A site that mixes exposed hydrocarbon with charged and polar groups poses a double problem: a binder has to cover the greasy parts without stranding the polar ones away from water. The site here, on an NAD-dependent epimerase/dehydratase domain-containing protein from Campylobacterales, is a largely helical surface where leucine, isoleucine and threonine lie among acidic and basic side chains.

Target sequence: MVVGNGMIAKAFYEYNSVDDILIFASGVSSSNLNLESEFTREYSMVKNFLQEYPKKLFIYFSSCSIEFPDLKDTKYNIHKLSIEKLIQATSGNYIIFRLPNVIGKGGNPNTIINYLFDSIKEYKEFFLWKYATRNIVDIEDVVKIIQYVIENNLYRNDTVNIAYEKSILVEDLIQTIETLLNKKSLKSIINKGSDFKIDIAKVSWIMKETNMQQPSIESLILKYKIHELRVNND

Starting minibinder, 80 residues: MIKNISDKQLRKLLLRLAAEMYVEENLSEEEVAEKWKEYDEFLREYEKAGEEGREKLLKKFEEKYPDEYVKLSKLYKKSQ

Folding the sequences together gives this model.
Amino acid sequence: MVVGNGMIAKAFYEYNSVDDILIFASGVSSSNLNLESEFTREYSMVKNFLQEYPKKLFIYFSSCSIEFPDLKDTKYNIHKLSIEKLIQATSGNYIIFRLPNVIGKGGNPNTIINYLFDSIKEYKEFFLWKYATRNIVDIEDVVKIIQYVIENNLYRNDTVNIAYEKSILVEDLIQTIETLLNKKSLKSIINKGSDFKIDIAKVSWIMKETNMQQPSIESLILKYKIHELRVNND
Amino acid sequence: MIKNISDKQLRKLLLRLAAEMYVEENLSEEEVAEKWKEYDEFLREYEKAGEEGREKLLKKFEEKYPDEYVKLSKLYKKSQ
Repeated sequence: MVVGNGMIAKAFYEYNSVDDILIFASGVSSSNLNLESEFTREYSMVKNFLQEYPKKLFIYFSSCSIEFPDLKDTKYNIHKLSIEKLIQATSGNYIIFRLPNVIGKGGNPNTIINYLFDSIKEYKEFFLWKYATRNIVDIEDVVKIIQYVIENNLYRNDTVNIAYEKSILVEDLIQTIETLLNKKSLKSIINKGSDFKIDIAKVSWIMKETNMQQPSIESLILKYKIHELRVNND
Repeated sequence: MIKNISDKQLRKLLLRLAAEMYVEENLSEEEVAEKWKEYDEFLREYEKAGEEGREKLLKKFEEKYPDEYVKLSKLYKKSQ
């Protein structure tokens, strides 16, 4: 059973017919407007699904950014942590997956990659934190890791970070997009930002076991965003 | 004719070349993705190599991809 219709929900389509598992993929995105009504909607939905399906394995997508010093006190991360606590208090059969920046087909226009593509294409000015990094993970690798965890009965009633070993400097991400678009960004550099290491010990051995190698950022962007480069004038 | 190019600059030029295959030469998404796999493998070797090893790798690239090396050399000159 998969709840939602966004990128994550669509990636788990094979679980639509799996009766003993509930994948909750209708949550609030970190890249959206942080409206209190959206937080209340998610909280109520999670509470109701936990009550209605108490025996299903409840799978929730939270955020790695909960532990980032610069982001932990945001309304978004306070909300995601409150959902984690609700699940931990009321479910006996769950897994919480904390995700970093996920790249896939489509996605929210305010995700960092979509935001940067749009800003650079339209010559919109933005601020760059010189030392900021992002961990960007392929949705297909997220699916493979989670399938492995489910099929091997791993990490029941636990919280699992999913991320690659290496984060990318946001400045390098911008340069990659500039190169692909053959455009220069209009950016103001701020001497801020940090590289917070995500603890991936629970999944790094899975990546080795399944021969999963971290793709280059160029590979990820070409895979999902190459269509942004062409003007279709047939 | 390409000399003393850093791994970061070479990656940038090869990425620009791959983008041009899609935009200007009308290669498919699949063809460009496969080409980038080849470039990424080459770039991983180039990153690990010393100066003499990098010169040998660029010569191998020219021998394997002569037409692409001509385009790469043009991009390199424009970037100087």

All structures and binding effects described are computed estimates that experiments would have to confirm. Each trial mutates the incumbent, the best design so far. Residues numbered above 100 belong to the target, and the rest to the binder.

## Trial 1

With p.Lys8Asn/p.Tyr22Leu, both in helix 1, predicted binding is far weaker. Binder Tyr22 lies against target Ile226, His227, Leu229 and Arg230, and its backbone hydrogen-bonds to Arg230. Leu22 loses His227 and that bond, while Asn8 gives up only a glancing contact with target Asp172. New hydrogen bonds elsewhere do not compensate. The missing ring is the likelier cause, although neither mutation is tested alone.

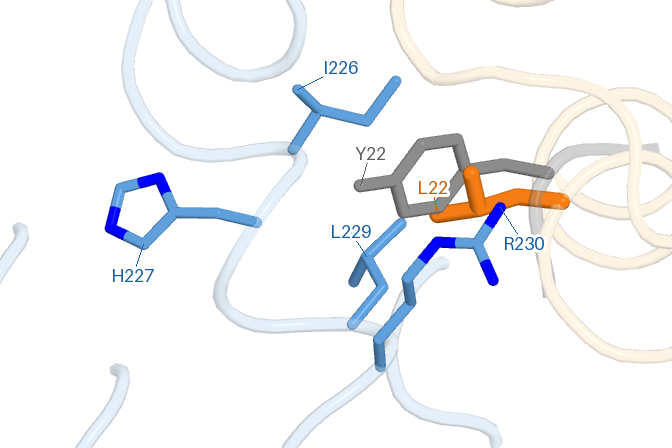
Close-up of p.Tyr22Leu, with the old side chain in gray, the new one in orange, and target Ile226, His227, Leu229 and Arg230 in blue. Dashes in these pictures mark polar contacts in a single prediction; some don't hold up in repeat predictions, and the text doesn't count them.

## Trial 2

The design carrying p.Arg11Lys/p.Asp40Met ranks worse. In helix 1, Lys11 keeps the packing and salt bridge that arginine makes with target Glu218. In helix 2, Met40 settles against target Ser216, which aspartate only grazes. These contacts do not explain the decline.

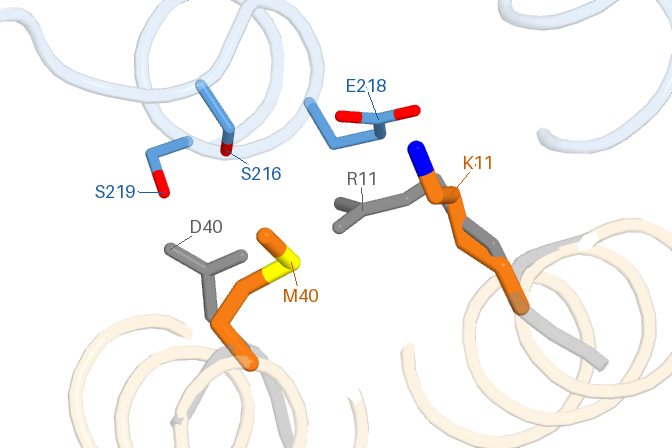
The mutations p.Arg11Lys/p.Asp40Met beside target Ser216, Glu218 and Ser219.

## Trial 3

On its own, p.Arg16Gln is predicted to diminish binding. From helix 1, Arg16 hydrogen-bonds to the backbone of target Thr179 and Leu180 and rests against Asn182. Gln16 merely brushes Thr179. Arginine's length and its fan of hydrogen-bond donors probably suit these backbone carbonyls better than a shorter, neutral amide does.

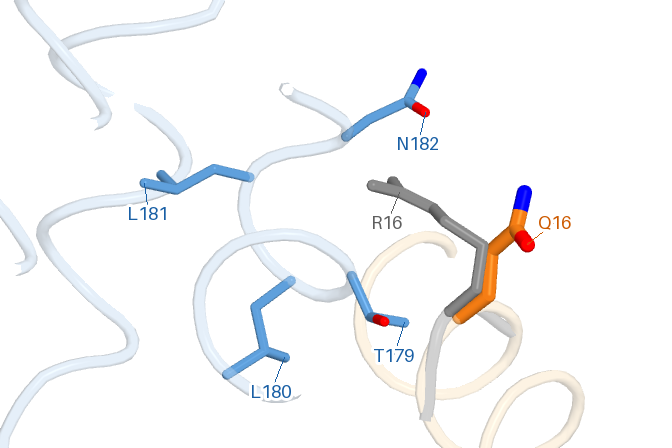
The mutation p.Arg16Gln near target Thr179, Leu180, Leu181 and Asn182.

## Trial 4

For p.Lys12Gln/p.Arg16Lys, computed binding goes down. Binder residue 12, in helix 1, trades packing against target Thr179 for a hydrogen bond to it and gains contact with Gln175. Lys16 keeps the positive charge but loses the bonds to the target backbone. Together with trial 3, this suggests that position 16 needs the guanidinium group itself, though Gln12 may share the cost.

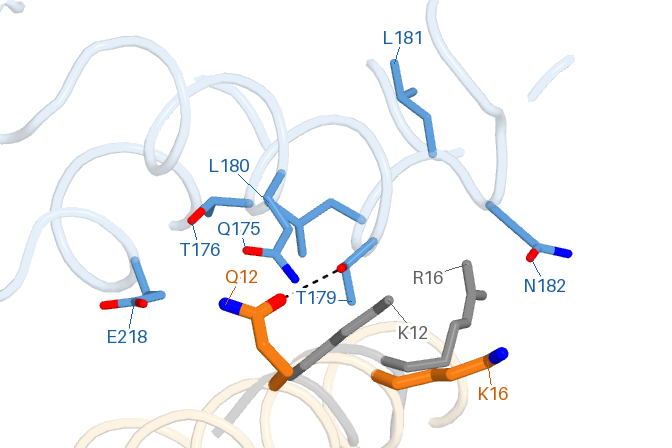
The pair p.Lys12Gln/p.Arg16Lys with target residues including Gln175, Thr179, Leu180 and Asn182.

## Trial 5

With p.Lys12Leu alone, predicted binding is stronger. Lys12 contacts target Thr179, whereas Leu12 spans both Gln175 and Thr179. These polar residues also offer hydrocarbon, in the glutamine's methylenes and the threonine's methyl, and leucine plausibly covers it without pulling a charge out of water. This design becomes the incumbent.

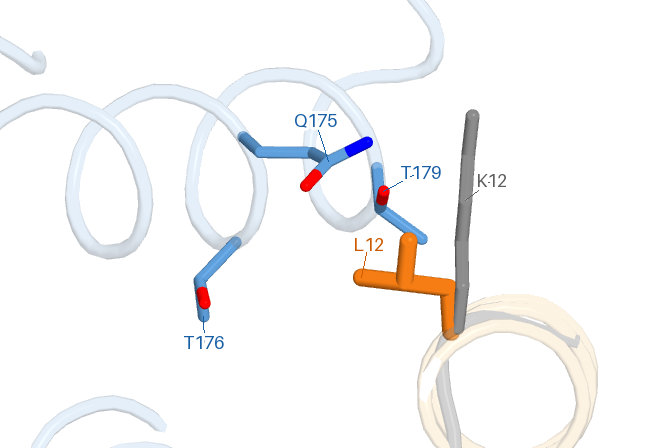
The mutation p.Lys12Leu opposite target Gln175, Thr176 and Thr179.

## Trial 6

The variant p.Leu15Arg/p.Tyr22Phe ranks far worse. In the incumbent, Leu15 of helix 1 nestles among target Thr176, Thr179, Leu180, Glu218 and Leu222. The variant cannot be placed reliably on the target, so its contacts are unknown. Forcing a long, charged side chain into this partly hydrophobic spot is a plausible cause, but removal of the Tyr22 hydroxyl may also matter.

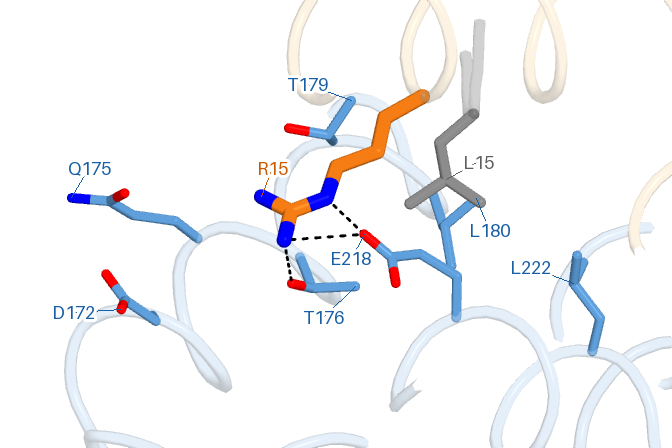
The mutation p.Leu15Arg among target residues including Thr176, Thr179, Leu180, Glu218 and Leu222.

## Trial 7

The p.Tyr22Glu design is expected to be a much weaker binder. No dependable binding geometry emerges, and this time a single mutation is responsible. A carboxylate is presumably a poor replacement for a ring covering target Ile226 and Leu229, even with the positive Arg230 nearby.

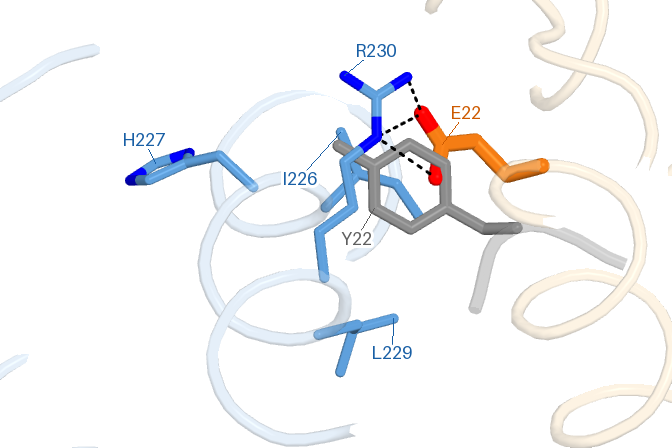
The mutation p.Tyr22Glu with target Ile226, His227, Leu229 and Arg230.

## Trial 8

After p.Glu51Pro, computed binding is essentially unchanged. Neither residue makes lasting contact with the target from this position in helix 3. Proline often disturbs helices, but any such effect does not show in the ranking. The mutation is not carried forward.

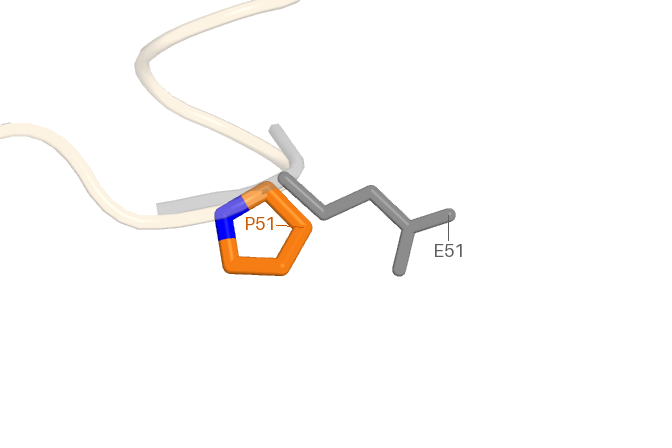
The mutation p.Glu51Pro, with no target residue close enough to draw.

## Trial 9

Combining p.Leu15Tyr/p.Tyr22Lys is predicted to diminish binding sharply. Tyr15 reaches the same target residues as leucine, but Lys22 retains only Ile226. Nearby contacts shift too, with binder Leu12 leaving Thr179 and Ala19 leaving Leu180. The lost ring at 22 could account for much of this, and extra bulk at 15 may also displace the helix.

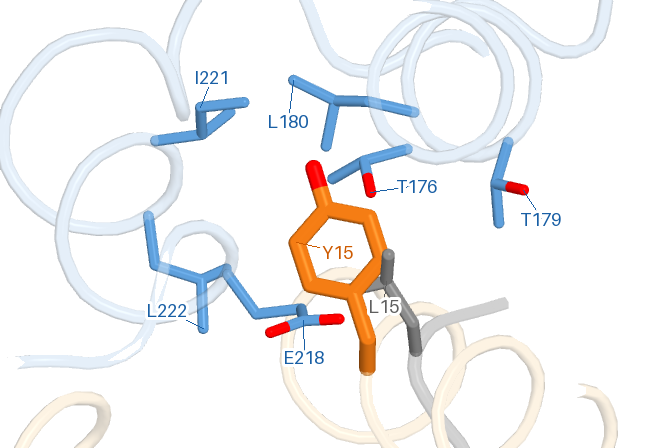
The mutation p.Leu15Tyr among target Thr176, Thr179, Leu180, Glu218, Ile221 and Leu222.

## Trial 10

With p.Val23Ile, the design ranks about the same. Either side chain touches target Leu229 from helix 1. Binder Arg16 gains packing against Thr179, while Ala19 loses Leu180. The added carbon appears to buy nothing, and Val23 stays.

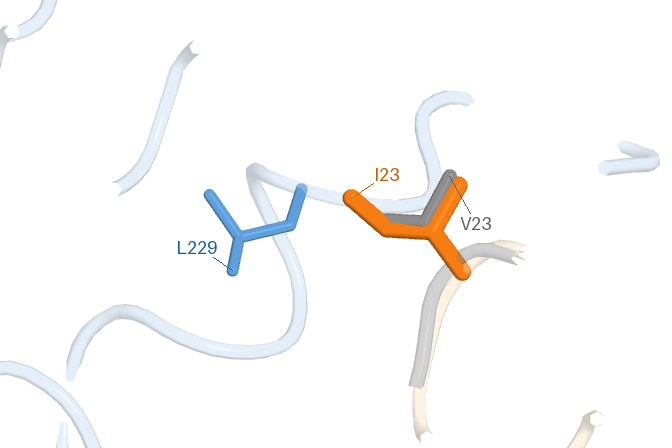
The mutation p.Val23Ile next to target Leu229.

## Trial 11

For p.Tyr22Leu/p.Trp36Phe, predicted binding is weaker. Leu22 holds on to target Ile226 and Leu229 but releases His227 and Arg230. In helix 2, Phe36 preserves tryptophan's packing against target Glu218, Ser219 and Leu222, but lacks the donor for its hydrogen bond to Ser219. Both positions lose something, so this trial alone cannot divide the cost.

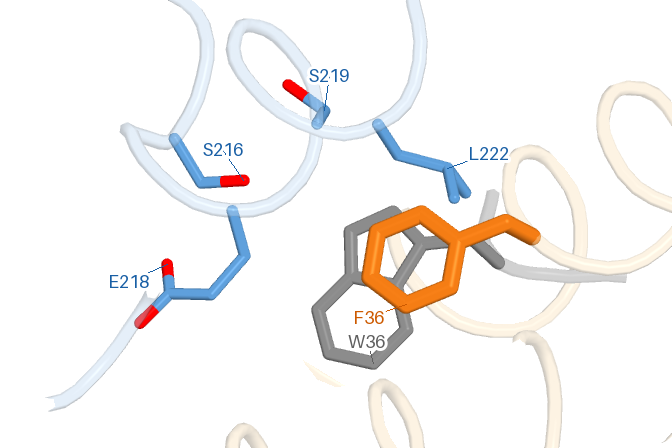
The mutation p.Trp36Phe facing target Ser216, Glu218, Ser219 and Leu222.

## Trial 12

The pair p.Leu14Val/p.Trp36Phe is predicted to boost binding. Residue 14, in helix 1, has no persistent target contact before or after, and Phe36 again keeps the packing without the hydrogen bond. Binder Glu29 gains target His227, while Arg11 loses its salt bridge to Glu218 and Ala19 loses Leu180.

The contacts do not readily explain the gain, and neither mutation can take sole credit. Still, Phe36 is evidently compatible with a better ranking, which points to Leu22 as the liability in trial 11. Val14 and Phe36 join Leu12 in the new incumbent.

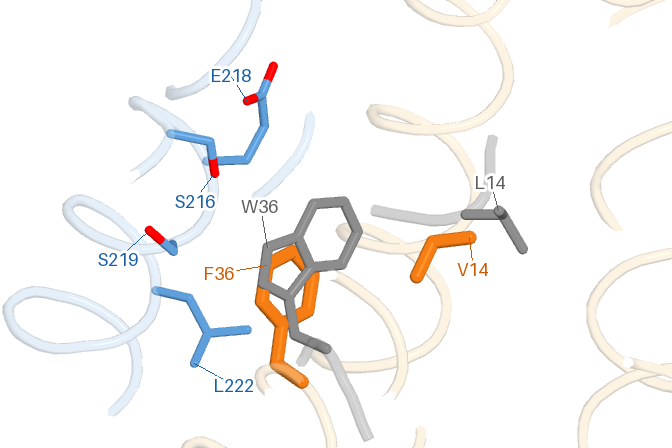
The pair p.Leu14Val/p.Trp36Phe with target Ser216, Glu218, Ser219 and Leu222.

## Trial 13

Introducing p.Glu29Arg/p.Ala33Glu into helix 2 leaves computed binding about level. Arg29 keeps target Ile226 but loses His227, and residue 33 exchanges a faint contact with target Leu222 for an equally faint one with Lys223. Neither new charge forms a salt bridge with the target, which may be why so little changes. The incumbent stands.

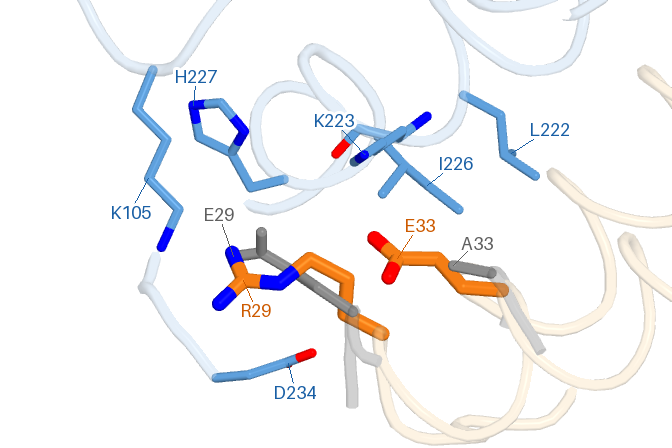
The pair p.Glu29Arg/p.Ala33Glu near target residues including Leu222, Lys223, Ile226 and His227.

## Trial 14

With p.Leu12Lys/p.Tyr22Phe, computed binding goes down steeply. Lys12 hydrogen-bonds to target Gln175 but no longer covers Thr179, while Phe22 reproduces the contacts of tyrosine. Reversing trial 5 probably explains part of the drop. The tyrosine hydroxyl may contribute as well, although the contacts reveal no role for it.

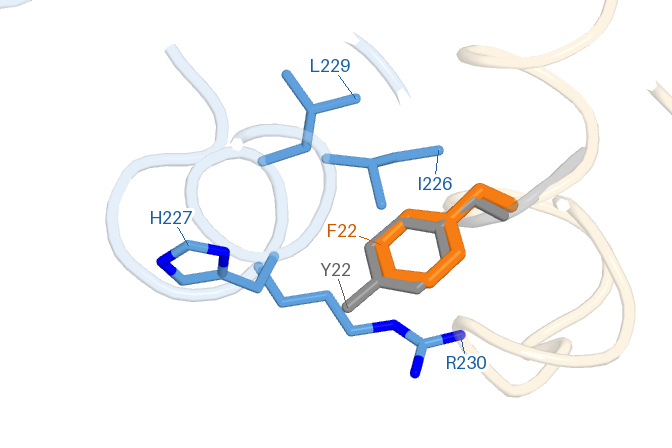
The mutation p.Tyr22Phe against target Ile226, His227, Leu229 and Arg230.

## Trial 15

The p.Arg44Asn variant ranks on a par with the incumbent. From helix 2, Arg44 leans on target Gln213 and hydrogen-bonds to the backbone of Gln214, whereas Asn44 sustains neither contact. Bonds to this loop may be worth little more than the bonds to water that they replace. Arg44 is retained.

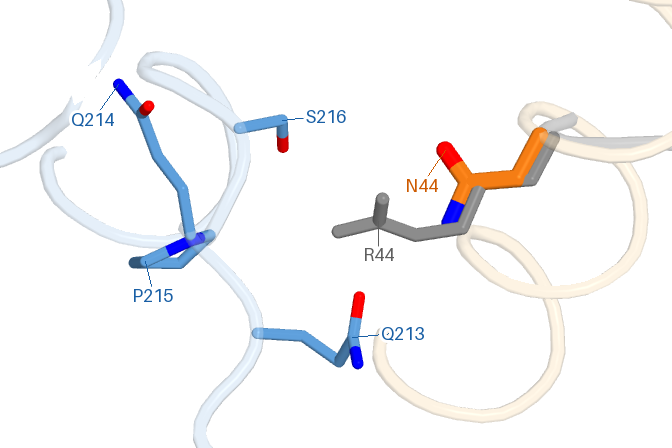
The mutation p.Arg44Asn beside target Gln213, Gln214, Pro215 and Ser216.

## Trial 16

The design with p.Tyr22Val is expected to be a weaker binder. Val22 still meets target Ile226 and Leu229 but loses His227 and Arg230, and neighbouring binder Val23 slips off Leu229. As with leucine, an aliphatic side chain seems unable to stand in for the flat ring.

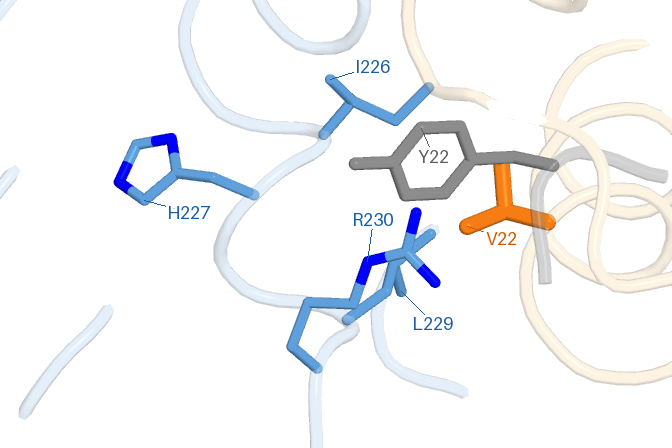
The mutation p.Tyr22Val with target Ile226, His227, Leu229 and Arg230.

## Trial 17

After p.Glu29Ala, predicted binding hardly moves. Ala29 only skims target Ile226 and His227, where glutamate packs, and binder Ala18 picks up target Leu222. In line with trial 13, position 29 appears tolerant of changes in size and charge. The mutation is not adopted.

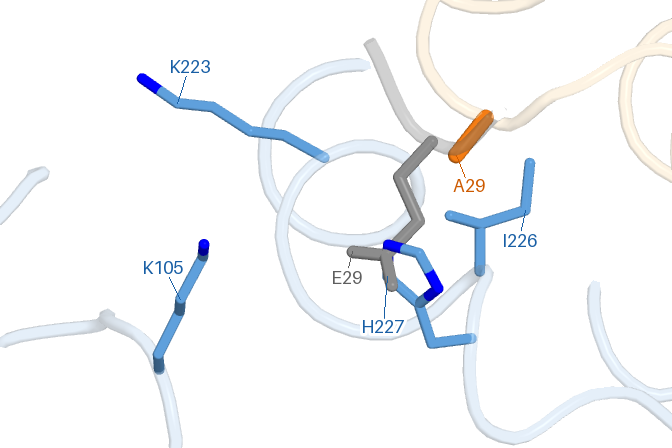
The mutation p.Glu29Ala near target Lys105, Lys223, Ile226 and His227.

## Trial 18

With p.Tyr22His, computed binding holds roughly steady. His22 contacts target Ile226 and Arg230 but loses His227 and Leu229, and the backbones of binder residues 22 and 27 no longer bond to Arg230. Meanwhile, binder Ala18 and Val32 gain target Leu222. A flat ring bearing a polar group may preserve what matters about tyrosine, or the new packing may offset the losses. Tyr22 stays.

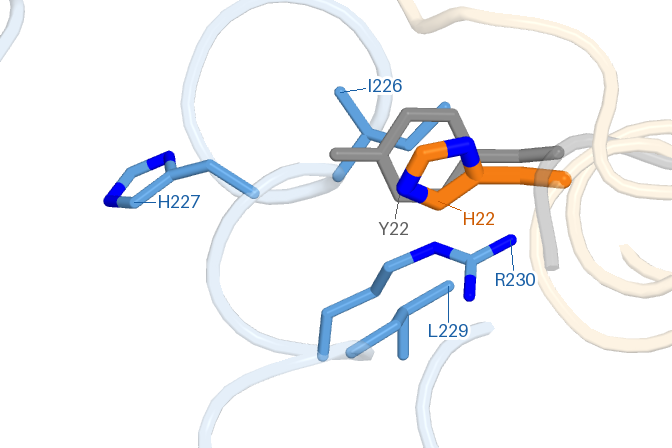
The mutation p.Tyr22His beside target Ile226, His227, Leu229 and Arg230.

## The resulting design

The best design is the incumbent from trial 12, which carries p.Lys12Leu/p.Leu14Val/p.Trp36Phe. It ranks far better than the start, and its interface is modelled with confidence.

Final sequence: MIKNISDKQLRLLVLRLAAEMYVEENLSEEEVAEKFKEYDEFLREYEKAGEEGREKLLKKFEEKYPDEYVKLSKLYKKSQ

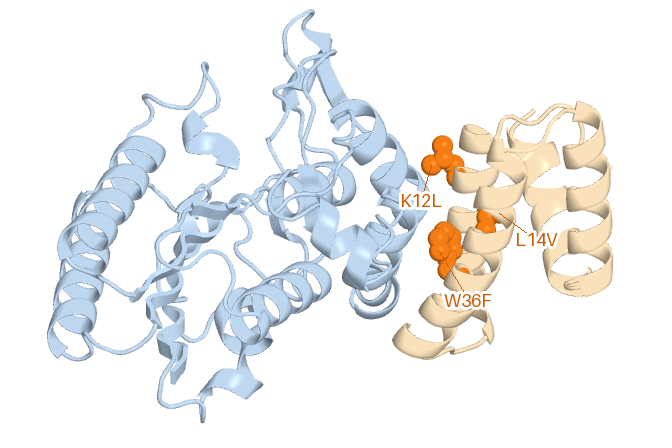
The final complex, with the target in pale blue, the binder in pale orange, and side chains that differ from the start as orange spheres.

## What this target wants

The predictions favor an interface carried mainly by binder helix 1. Leucine is preferred to lysine at 12, over target Gln175 and Thr179, and arginine is preferred at 16, where it reaches the backbone of Thr179 and Leu180. Position 22 does best with a polar aromatic ring against Ile226 and Arg230, either tyrosine or the roughly equivalent histidine. Leu15 sits centrally and looks worth keeping, although it is only ever replaced together with Tyr22. In helix 2, an aromatic residue at 36 covers Glu218, Ser219 and Leu222, with phenylalanine favored in combination with Val14.

The predictions argue against acidic or aliphatic residues at 22 and glutamine at 16. On the less direct evidence of paired mutations, they also disfavor lysine at either position, phenylalanine at 22, and arginine or tyrosine at 15. The substitutions tried at 23, 29, 33, 44 and 51 make little difference, so a modelled contact does not by itself mark a position as important.